# Nanobody swaps against an archaeal Lrp/AsnC-family regulator

The target is an Lrp/AsnC family transcriptional regulator from the Stenosarchaea group; the sequence may be one domain of it.

Target sequence: MTVAYVLCVVSSGTEKETLDKLSQYDGVTDSFIVYGEYDIVLKIEVDSTDELRKFMTDVVRNIPAIERTTTLITI

Starting nanobody (VHH): EVQLVESGGGLVQAGGSLGLSCSASGLTFSDYSMGWYRQAPGKQREFVARIKSSGNIIYADTVKGRFTISRDNAKNTVYLQMNSLKPEDTAVYYCSSNEGFGPFYWGQGTLVTVSS

Modelled complex:
Amino acid sequence: MTVAYVLCVVSSGTEKETLDKLSQYDGVTDSFIVYGEYDIVLKIEVDSTDELRKFMTDVVRNIPAIERTTTLITI
Amino acid sequence: EVQLVESGGGLVQAGGSLGLSCSASGLTFSDYSMGWYRQAPGKQREFVARIKSSGNIIYADTVKGRFTISRDNAKNTVYLQMNSLKPEDTAVYYCSSNEGFGPFYWGQGTLVTVSS
């Protein structure tokens, strides 16, 4: 079990809708709308690098409002 | 195979209460996030409530304070207690399940009709 934080930039005006969609996934343990360069911070739990890759490819792909992400993996 | 079966739908007067349940099989229930969605005629399916495997609970703004989601892992069952019902709560209610970042599974739905 590894904790990762994903920082998202989203299309203007989509912050709440995007947060609501992301928060519905079991793997998202916390989510916040934030001020700054990024719009959303997610805390996620992953068991493997493959699960993190599935987040990036399957979840992010299904939410076109997400313009870019930066992932910070805890050690 | 994952199967989700909803029950408890029916006709209720506005201001009334109704409890829904969803039985799950074909999954390790305690590992799954369980949720409720609803779809009114001619509208898109919308999120209602979710209780995650961690115990964290999320409600749609439109139902906060009126609906309560809960789960019983020993019975492989998720519940939705609906209070202070309004005609706009009329919809087919669907049970859903999800683990991690995997796919969402869906039940067949149970109809809730709230008369004015």

Every structure and every effect on binding described here is computed, a prediction and not a measurement. Residues are numbered sequentially along each chain, not by an antibody scheme.

## E99K

The first candidate changes Glu99, in the binder's CDR3, to Lys. In the starting design Glu99 only just reaches the target's Asp26, a loop residue.

The swap is favored by the calculation, so Lys99 is carried forward. Lys99 makes no more contact than Glu99 did, but it replaces a negative charge near acidic Asp26 with a positive one, which probably eases repulsion. Around it, the binder's Ser33 gains a hydrogen bond to Asp26 and Phe101 now reaches Val46. In exchange, Phe47 and Ile58 let go of Gln24 and Ser23, and Phe101 leaves Val59.

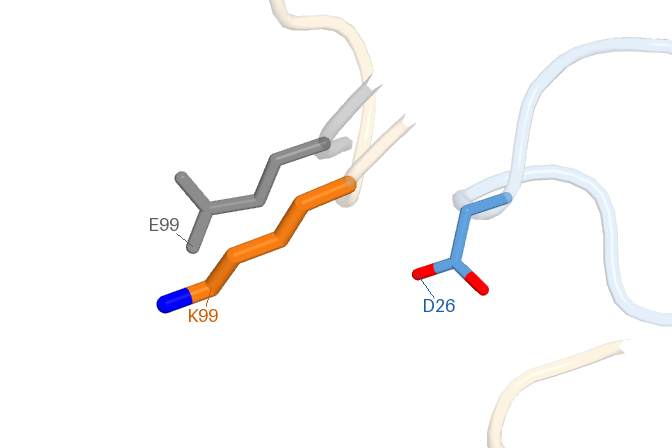
Close-up of E99K beside the target's Asp26, with the old side chain in gray, the new one in orange and the target residue in blue. These views use one predicted model apiece and draw its polar contacts as dashes; only those that persist from model to model count as bonds in the text.

## S33N

Ser33 lies in CDR1. In the incumbent its small side chain rests against the target's Asp26 and hydrogen-bonds to it. This candidate puts Asn there, which is still polar but larger.

The calculation strongly disfavors the swap, and Ser33 stays. The model no longer places the complex with confidence, so there are no new contacts to interpret. Asn can hydrogen-bond too, so its extra size is the likelier problem.

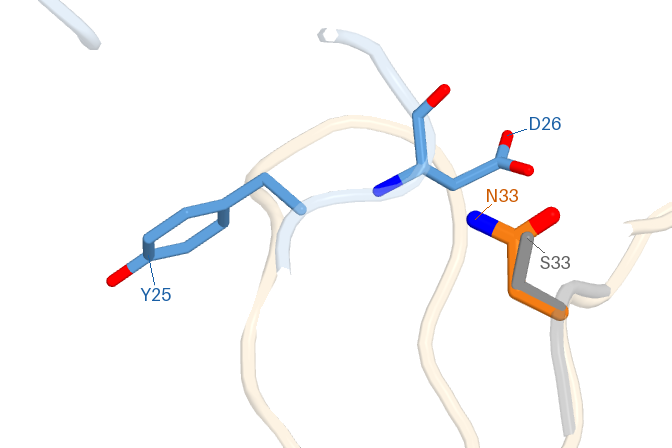
Close-up of S33N, with the variant laid onto the earlier design's pose, near the target's Tyr25 and Asp26.

## S53D and F104W

Two swaps come together here. Ser53, in CDR2, hydrogen-bonds to the target's Asp26 and becomes Asp. Phe104, in CDR3, lies against Gln24 and Tyr25 and becomes Trp, a larger aromatic.

The pair is strongly disfavored by the calculation, and neither swap is kept. The predicted binding arrangement becomes unreliable. Asp53 would set a second negative charge near Asp26, a plausible source of repulsion, but the larger Trp104 could also be at fault, and this candidate cannot separate them.

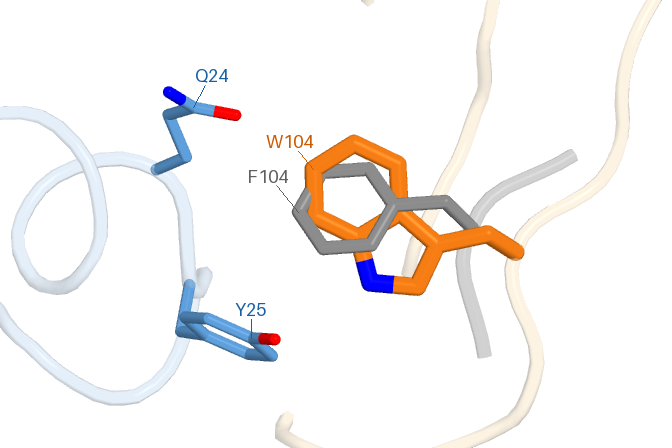
Close-up of F104W near the target's Gln24 and Tyr25.

## N98K

Asn98 sits in CDR3. It packs against the target's Tyr25, and its side chain hydrogen-bonds to the backbone of Asp26. The candidate replaces it with Lys, which is longer and positively charged.

This swap is strongly disfavored by the calculation, and the incumbent keeps Asn98. No dependable pose emerges for the variant. A positive charge near Asp26 might have been expected to help; more likely, Lys is a poor stand-in for the compact, neutral amide of Asn.

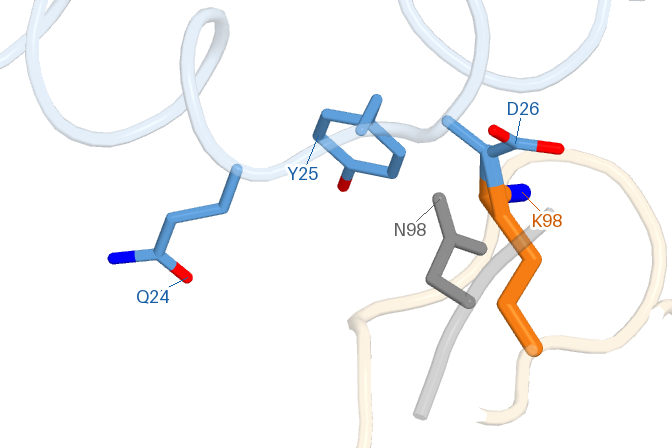
Close-up of N98K near the target's Gln24, Tyr25 and Asp26.

## F101R

Phe101, also in CDR3, has the broadest contact in the incumbent. It covers the target's Tyr25, Gly27, Val28, Ile44, Val46 and Phe55, a mostly nonpolar patch drawn from loops, strands and a helix. Arg is tried in its place.

The calculation comes out strongly against the swap, so Phe101 remains. The model loses confidence in how the two proteins meet. Arg is charged, and surrounding that charge with nonpolar side chains is probably costly.

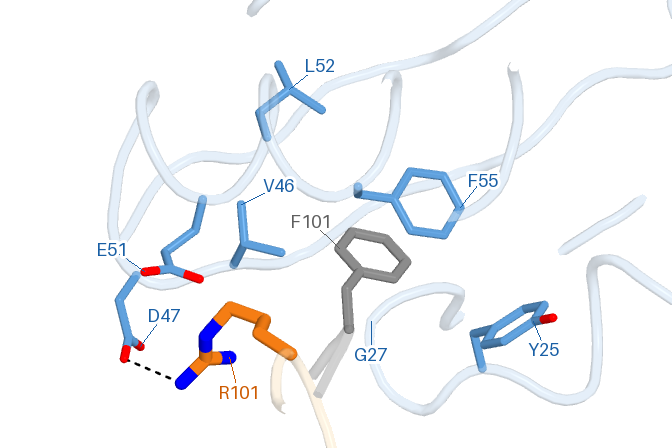
Close-up of F101R near the target's Tyr25, Gly27, Val46, Asp47, Glu51, Leu52 and Phe55.

## I57T

Ile57 belongs to CDR2 but has no lasting contact with the target. The candidate gives it a smaller, more polar Thr.

The swap is neutral in the calculation, and the incumbent is left unchanged. Thr57 does not engage the target either, which fits the flat result. The one difference is at a neighbor: the hydrogen bond from the binder's Ser53 side chain to Asp26 disappears, with no evident penalty in this candidate.

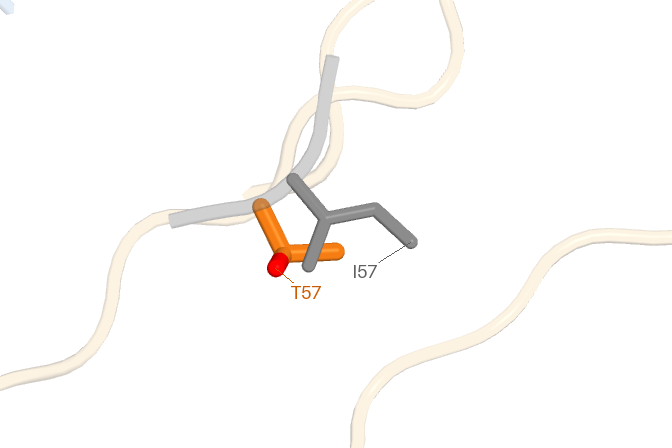
Close-up of I57T, where no target residue is close enough to be drawn.

## S53D and N98H

Asp returns at position 53, this time with His at position 98. The incumbent's Ser53 hydrogen-bonds to the target's Asp26, while Asn98 packs on Tyr25 and hydrogen-bonds to the backbone of Asp26.

The combination is strongly disfavored by the calculation, and both original residues stay. Again the complex has no trustworthy placement. Asp53 may repel Asp26, and the aromatic ring of His98 is a different shape and size from the Asn amide, but the two effects cannot be told apart.

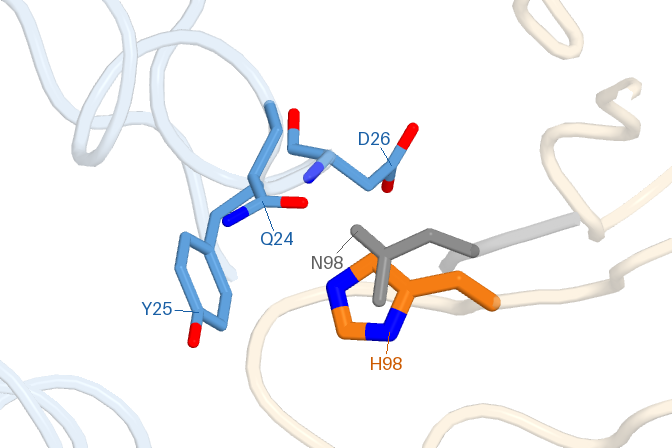
Close-up of N98H near the target's Gln24, Tyr25 and Asp26.

## F101G

Position 101 is tested again, now with Gly, which strips away the whole side chain that covers Tyr25, Gly27, Val28, Ile44, Val46 and Phe55 on the target.

The calculation calls this swap neutral, and Phe101 stays in the incumbent. Gly101 only grazes Tyr25, Val46, Phe55 and Val59. The contacts do not explain why so much lost packing costs so little. They do suggest that Phe gains less from this patch than its many neighbors imply.

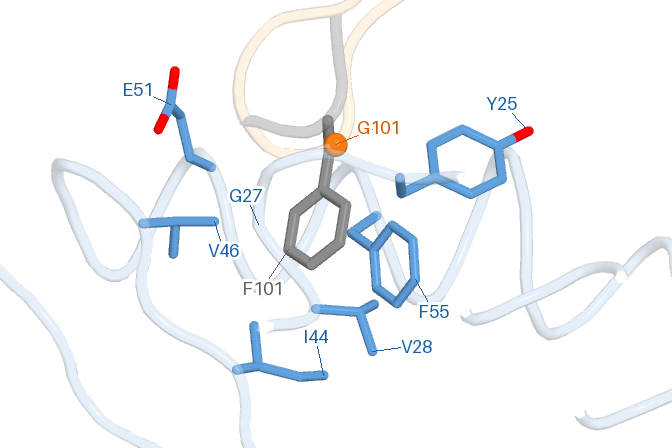
Close-up of F101G near the target's Tyr25, Gly27, Val28, Ile44, Val46, Glu51 and Phe55.

## N98A

Here Asn98 is cut back to Ala, leaving a small nonpolar side chain where the amide had packed on the target's Tyr25 and hydrogen-bonded to the backbone of Asp26.

The swap is strongly disfavored by the calculation, and Asn98 is retained. The variant has no reliable pose. Ala cannot make a side-chain hydrogen bond, so losing that link to Asp26 is the probable reason.

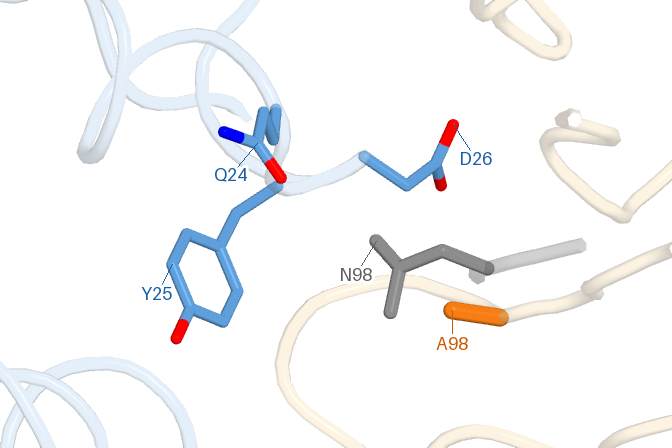
Close-up of N98A near the target's Gln24, Tyr25 and Asp26.

## F104S

Phe104 of CDR3, which lies against the target's Gln24 and Tyr25, is replaced by the small, polar Ser.

The calculation strongly disfavors this swap too, and Phe104 stays. The pose can no longer be trusted. Ser has neither the size nor the aromatic character to cover Tyr25 as Phe does, which probably accounts for the result.

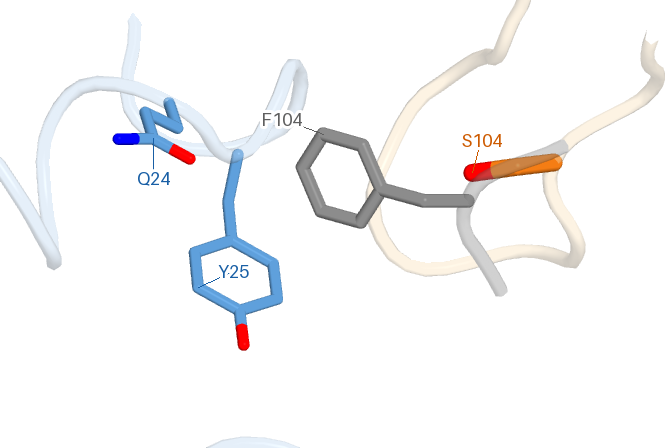
Close-up of F104S near the target's Gln24 and Tyr25.

## K52Y and F101L

This candidate joins two swaps. Lys52, in CDR2, uses its side chain to hydrogen-bond to the backbone of the target's Ser23, Tyr25 and Val28, and it becomes Tyr. Phe101, on its nonpolar patch, becomes Leu.

Together they are favored by the calculation, and both are carried forward. Tyr52 keeps only the hydrogen bond to the backbone of Ser23. Leu101 packs on Gly27, Ile44, Val46, Glu51, Leu52 and Phe55, and its backbone hydrogen-bonds to Glu51. Nonpolar Leu plausibly suits this patch, but the pair alone cannot show which swap brings the gain.

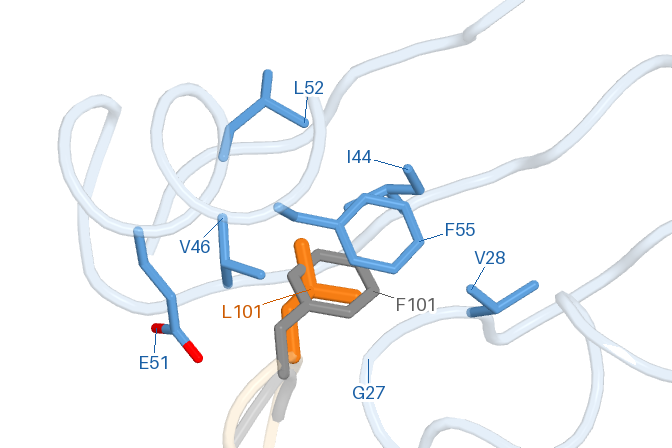
Close-up of F101L near the target's Gly27, Val28, Ile44, Val46, Glu51, Leu52 and Phe55.

## L101F

Leu101 now goes back to Phe while Tyr52 stays, which tests position 101 by itself. The incumbent's Leu101 has the packing and the backbone hydrogen bond to Glu51 just described.

The reversal is disfavored by the calculation, and Leu101 stays. Phe101 gains contact with Tyr25 and Val28, gives up Leu52 and keeps the bond to Glu51, while the binder's Arg50 adds a hydrogen bond to the backbone of Ser23. The contacts alone would not predict a loss; perhaps the bulkier ring fits less comfortably. With Tyr52 present, at least, Leu is preferred to Phe.

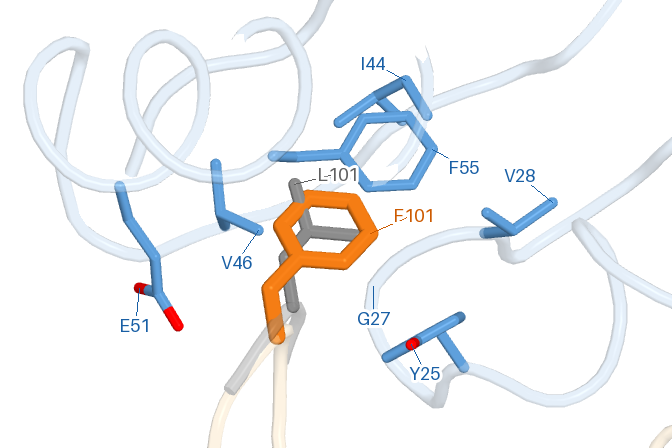
Close-up of L101F near the target's Tyr25, Gly27, Val28, Ile44, Val46, Glu51 and Phe55.

## G100N

Gly100, in CDR3, meets the target through its backbone, with hydrogen bonds to Asp26 and Gly27. The candidate adds an Asn side chain.

This swap is disfavored by the calculation, and Gly100 stays. Asn100 keeps every one of those backbone bonds, packs on Val46 and Glu51, and hydrogen-bonds to Asp47. The added contacts do not explain the result; making room for a larger side chain may cost more than they return.

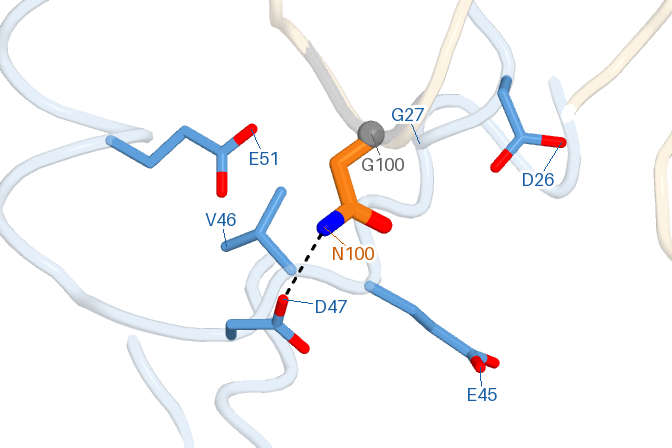
Close-up of G100N near the target's Asp26, Gly27, Glu45, Val46, Asp47 and Glu51.

## S53R and L101F

Two swaps share this candidate. Ser53, hydrogen-bonded to the target's Asp26, becomes Arg, and Leu101, packed on the nonpolar patch and bonded through its backbone to Glu51, again becomes Phe.

The calculation strongly disfavors the pair, and the incumbent is unchanged. Arg53 does form a salt bridge with Asp26, and Arg50 again gains the backbone of Ser23, but Phe101 lacks the hydrogen bond to Glu51. L101F was already disfavored alone, though less severely, so Arg53 may add to the damage despite its well-matched charge.

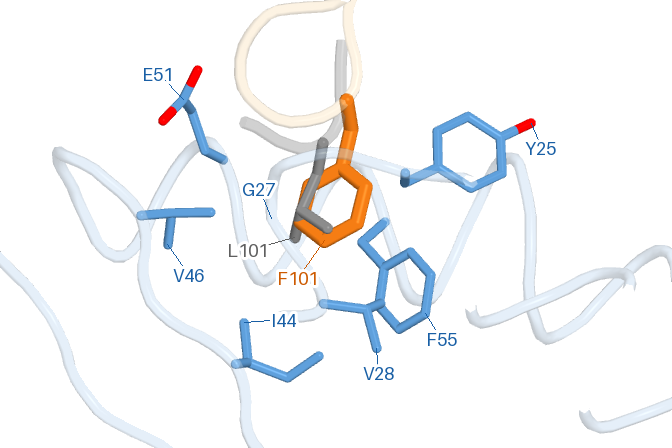
Close-up of L101F near the target's Tyr25, Gly27, Val28, Ile44, Val46, Glu51 and Phe55.

## S33G

Ser33 of CDR1, which packs on and hydrogen-bonds to the target's Asp26, is reduced to Gly.

The swap is favored by the calculation, and Gly33 is carried forward. A hydrogen bond to Asp26 survives, now made by the backbone of Gly33, while the one from the backbone of Gly100 to Asp26 is lost. Together with the poor showing of Asn here, this suggests that a minimal residue suits the spot beside Asp26.

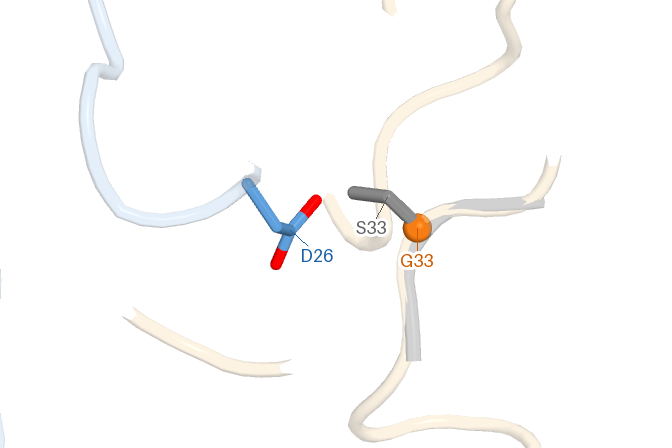
Close-up of S33G beside the target's Asp26.

## S53R

Arg is now tried at position 53 alone. In the incumbent, Ser53 bonds to the target's Asp26 through both its backbone and its side chain.

By itself the swap is strongly disfavored by the calculation, and Ser53 stays. Arg53 keeps the backbone hydrogen bond and packs on Asp26, but the side-chain bond is gone and no salt bridge replaces it. Opposite charge ought to help here, so the bulk of Arg is the likelier burden, though the contacts do not settle it.

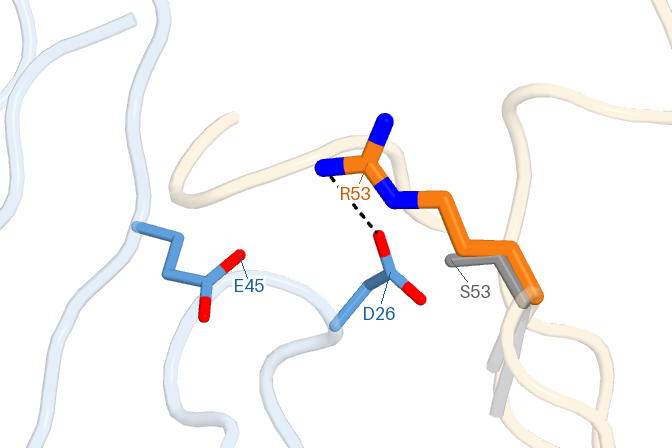
Close-up of S53R near the target's Asp26 and Glu45.

## R50H

Arg50, in CDR2, packs on the target's Gln24, and its side chain hydrogen-bonds to that residue's backbone. His takes its place in this candidate.

The swap is strongly disfavored by the calculation, and Arg50 is kept. The model cannot settle on a pose. His is shorter than Arg and probably cannot both cover Gln24 and hold its backbone.

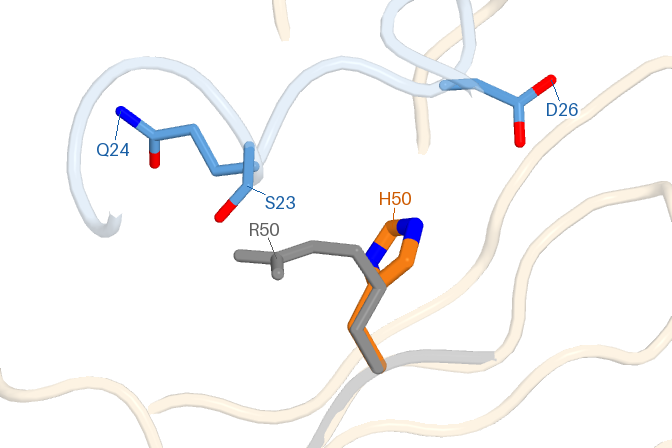
Close-up of R50H, with the variant laid onto the earlier design's pose, near the target's Ser23, Gln24 and Asp26.

## L101F beside Gly33

The Leu-to-Phe swap is repeated now that the incumbent carries Gly33. Leu101 here packs on the target's Tyr25, Gly27, Ile44, Val46, Glu51, Leu52 and Phe55, with its backbone bonded to Glu51.

This time the swap is strongly disfavored by the calculation, and Leu101 stays. Phe101 trades Leu52 for Val28 and keeps the bond to Glu51. The backbone of Gly100 regains its hydrogen bond to Asp26, while Asn98 loses its packing on Tyr25. The larger aromatic again seems a poorer fit, though the contacts do not show why the penalty grows.

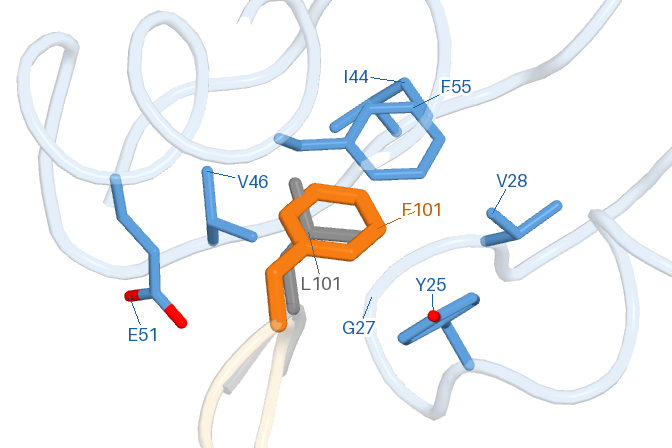
Close-up of L101F near the target's Tyr25, Gly27, Val28, Ile44, Val46, Glu51 and Phe55.

## The final design: S33G, K52Y, E99K and F101L

The overall best is the incumbent with Gly33, Tyr52, Lys99 and Leu101. The calculation favors it over the starting design by a large margin, with a confidently predicted interface.

Final nanobody: EVQLVESGGGLVQAGGSLGLSCSASGLTFSDYGMGWYRQAPGKQREFVARIYSSGNIIYADTVKGRFTISRDNAKNTVYLQMNSLKPEDTAVYYCSSNKGLGPFYWGQGTLVTVSS

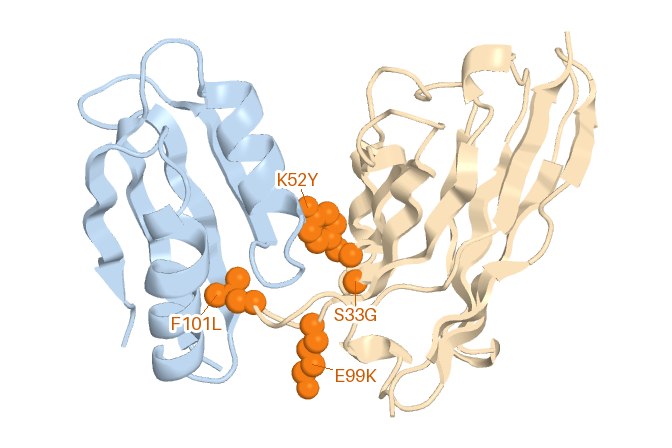
The whole final complex, with the target in pale blue, the binder in pale orange and the side chains that differ from the start as orange spheres.

## What this target wants from a binder

The predictions favor a binder that holds the target's loop at Tyr25, Asp26 and Gly27 while covering the nonpolar patch beside it.

Near Asp26, small and neutral does best. Position 33 favors Gly over Ser, and Asn fares badly. Position 53 favors Ser: Arg fails alone even though its charge is opposite to that of Asp26, and Asp appears only in failing pairs, so its own effect is unproven. Position 100 favors Gly, whose backbone does the bonding. At position 99, which only just reaches Asp26, Lys is preferred to Glu, consistent with the target's negative charge.

Asn98 and Arg50 look hard to replace. Each uses its side chain to hold target backbone, at Asp26 and Gln24 respectively, and every substitute tried is strongly disfavored, though His98 was seen only alongside Asp53. Position 104 calls for an aromatic that covers Tyr25 and Gln24. Phe serves, Ser does not, and Trp was never tested alone.

On the patch formed by Gly27, Ile44, Val46, Leu52 and Phe55, position 101 favors Leu. Phe is poorer once Tyr52 is in place, Arg is strongly disfavored, and Gly matched Phe in the earlier background, so more contact there does not guarantee better predicted binding. Tyr52 belongs to the best design, but its own share of the gain remains unknown.

The predictions therefore advise against extra bulk beside Asp26, charge on the nonpolar patch, and trimming the side chains of Asn98 and Arg50 that hold the target's backbone.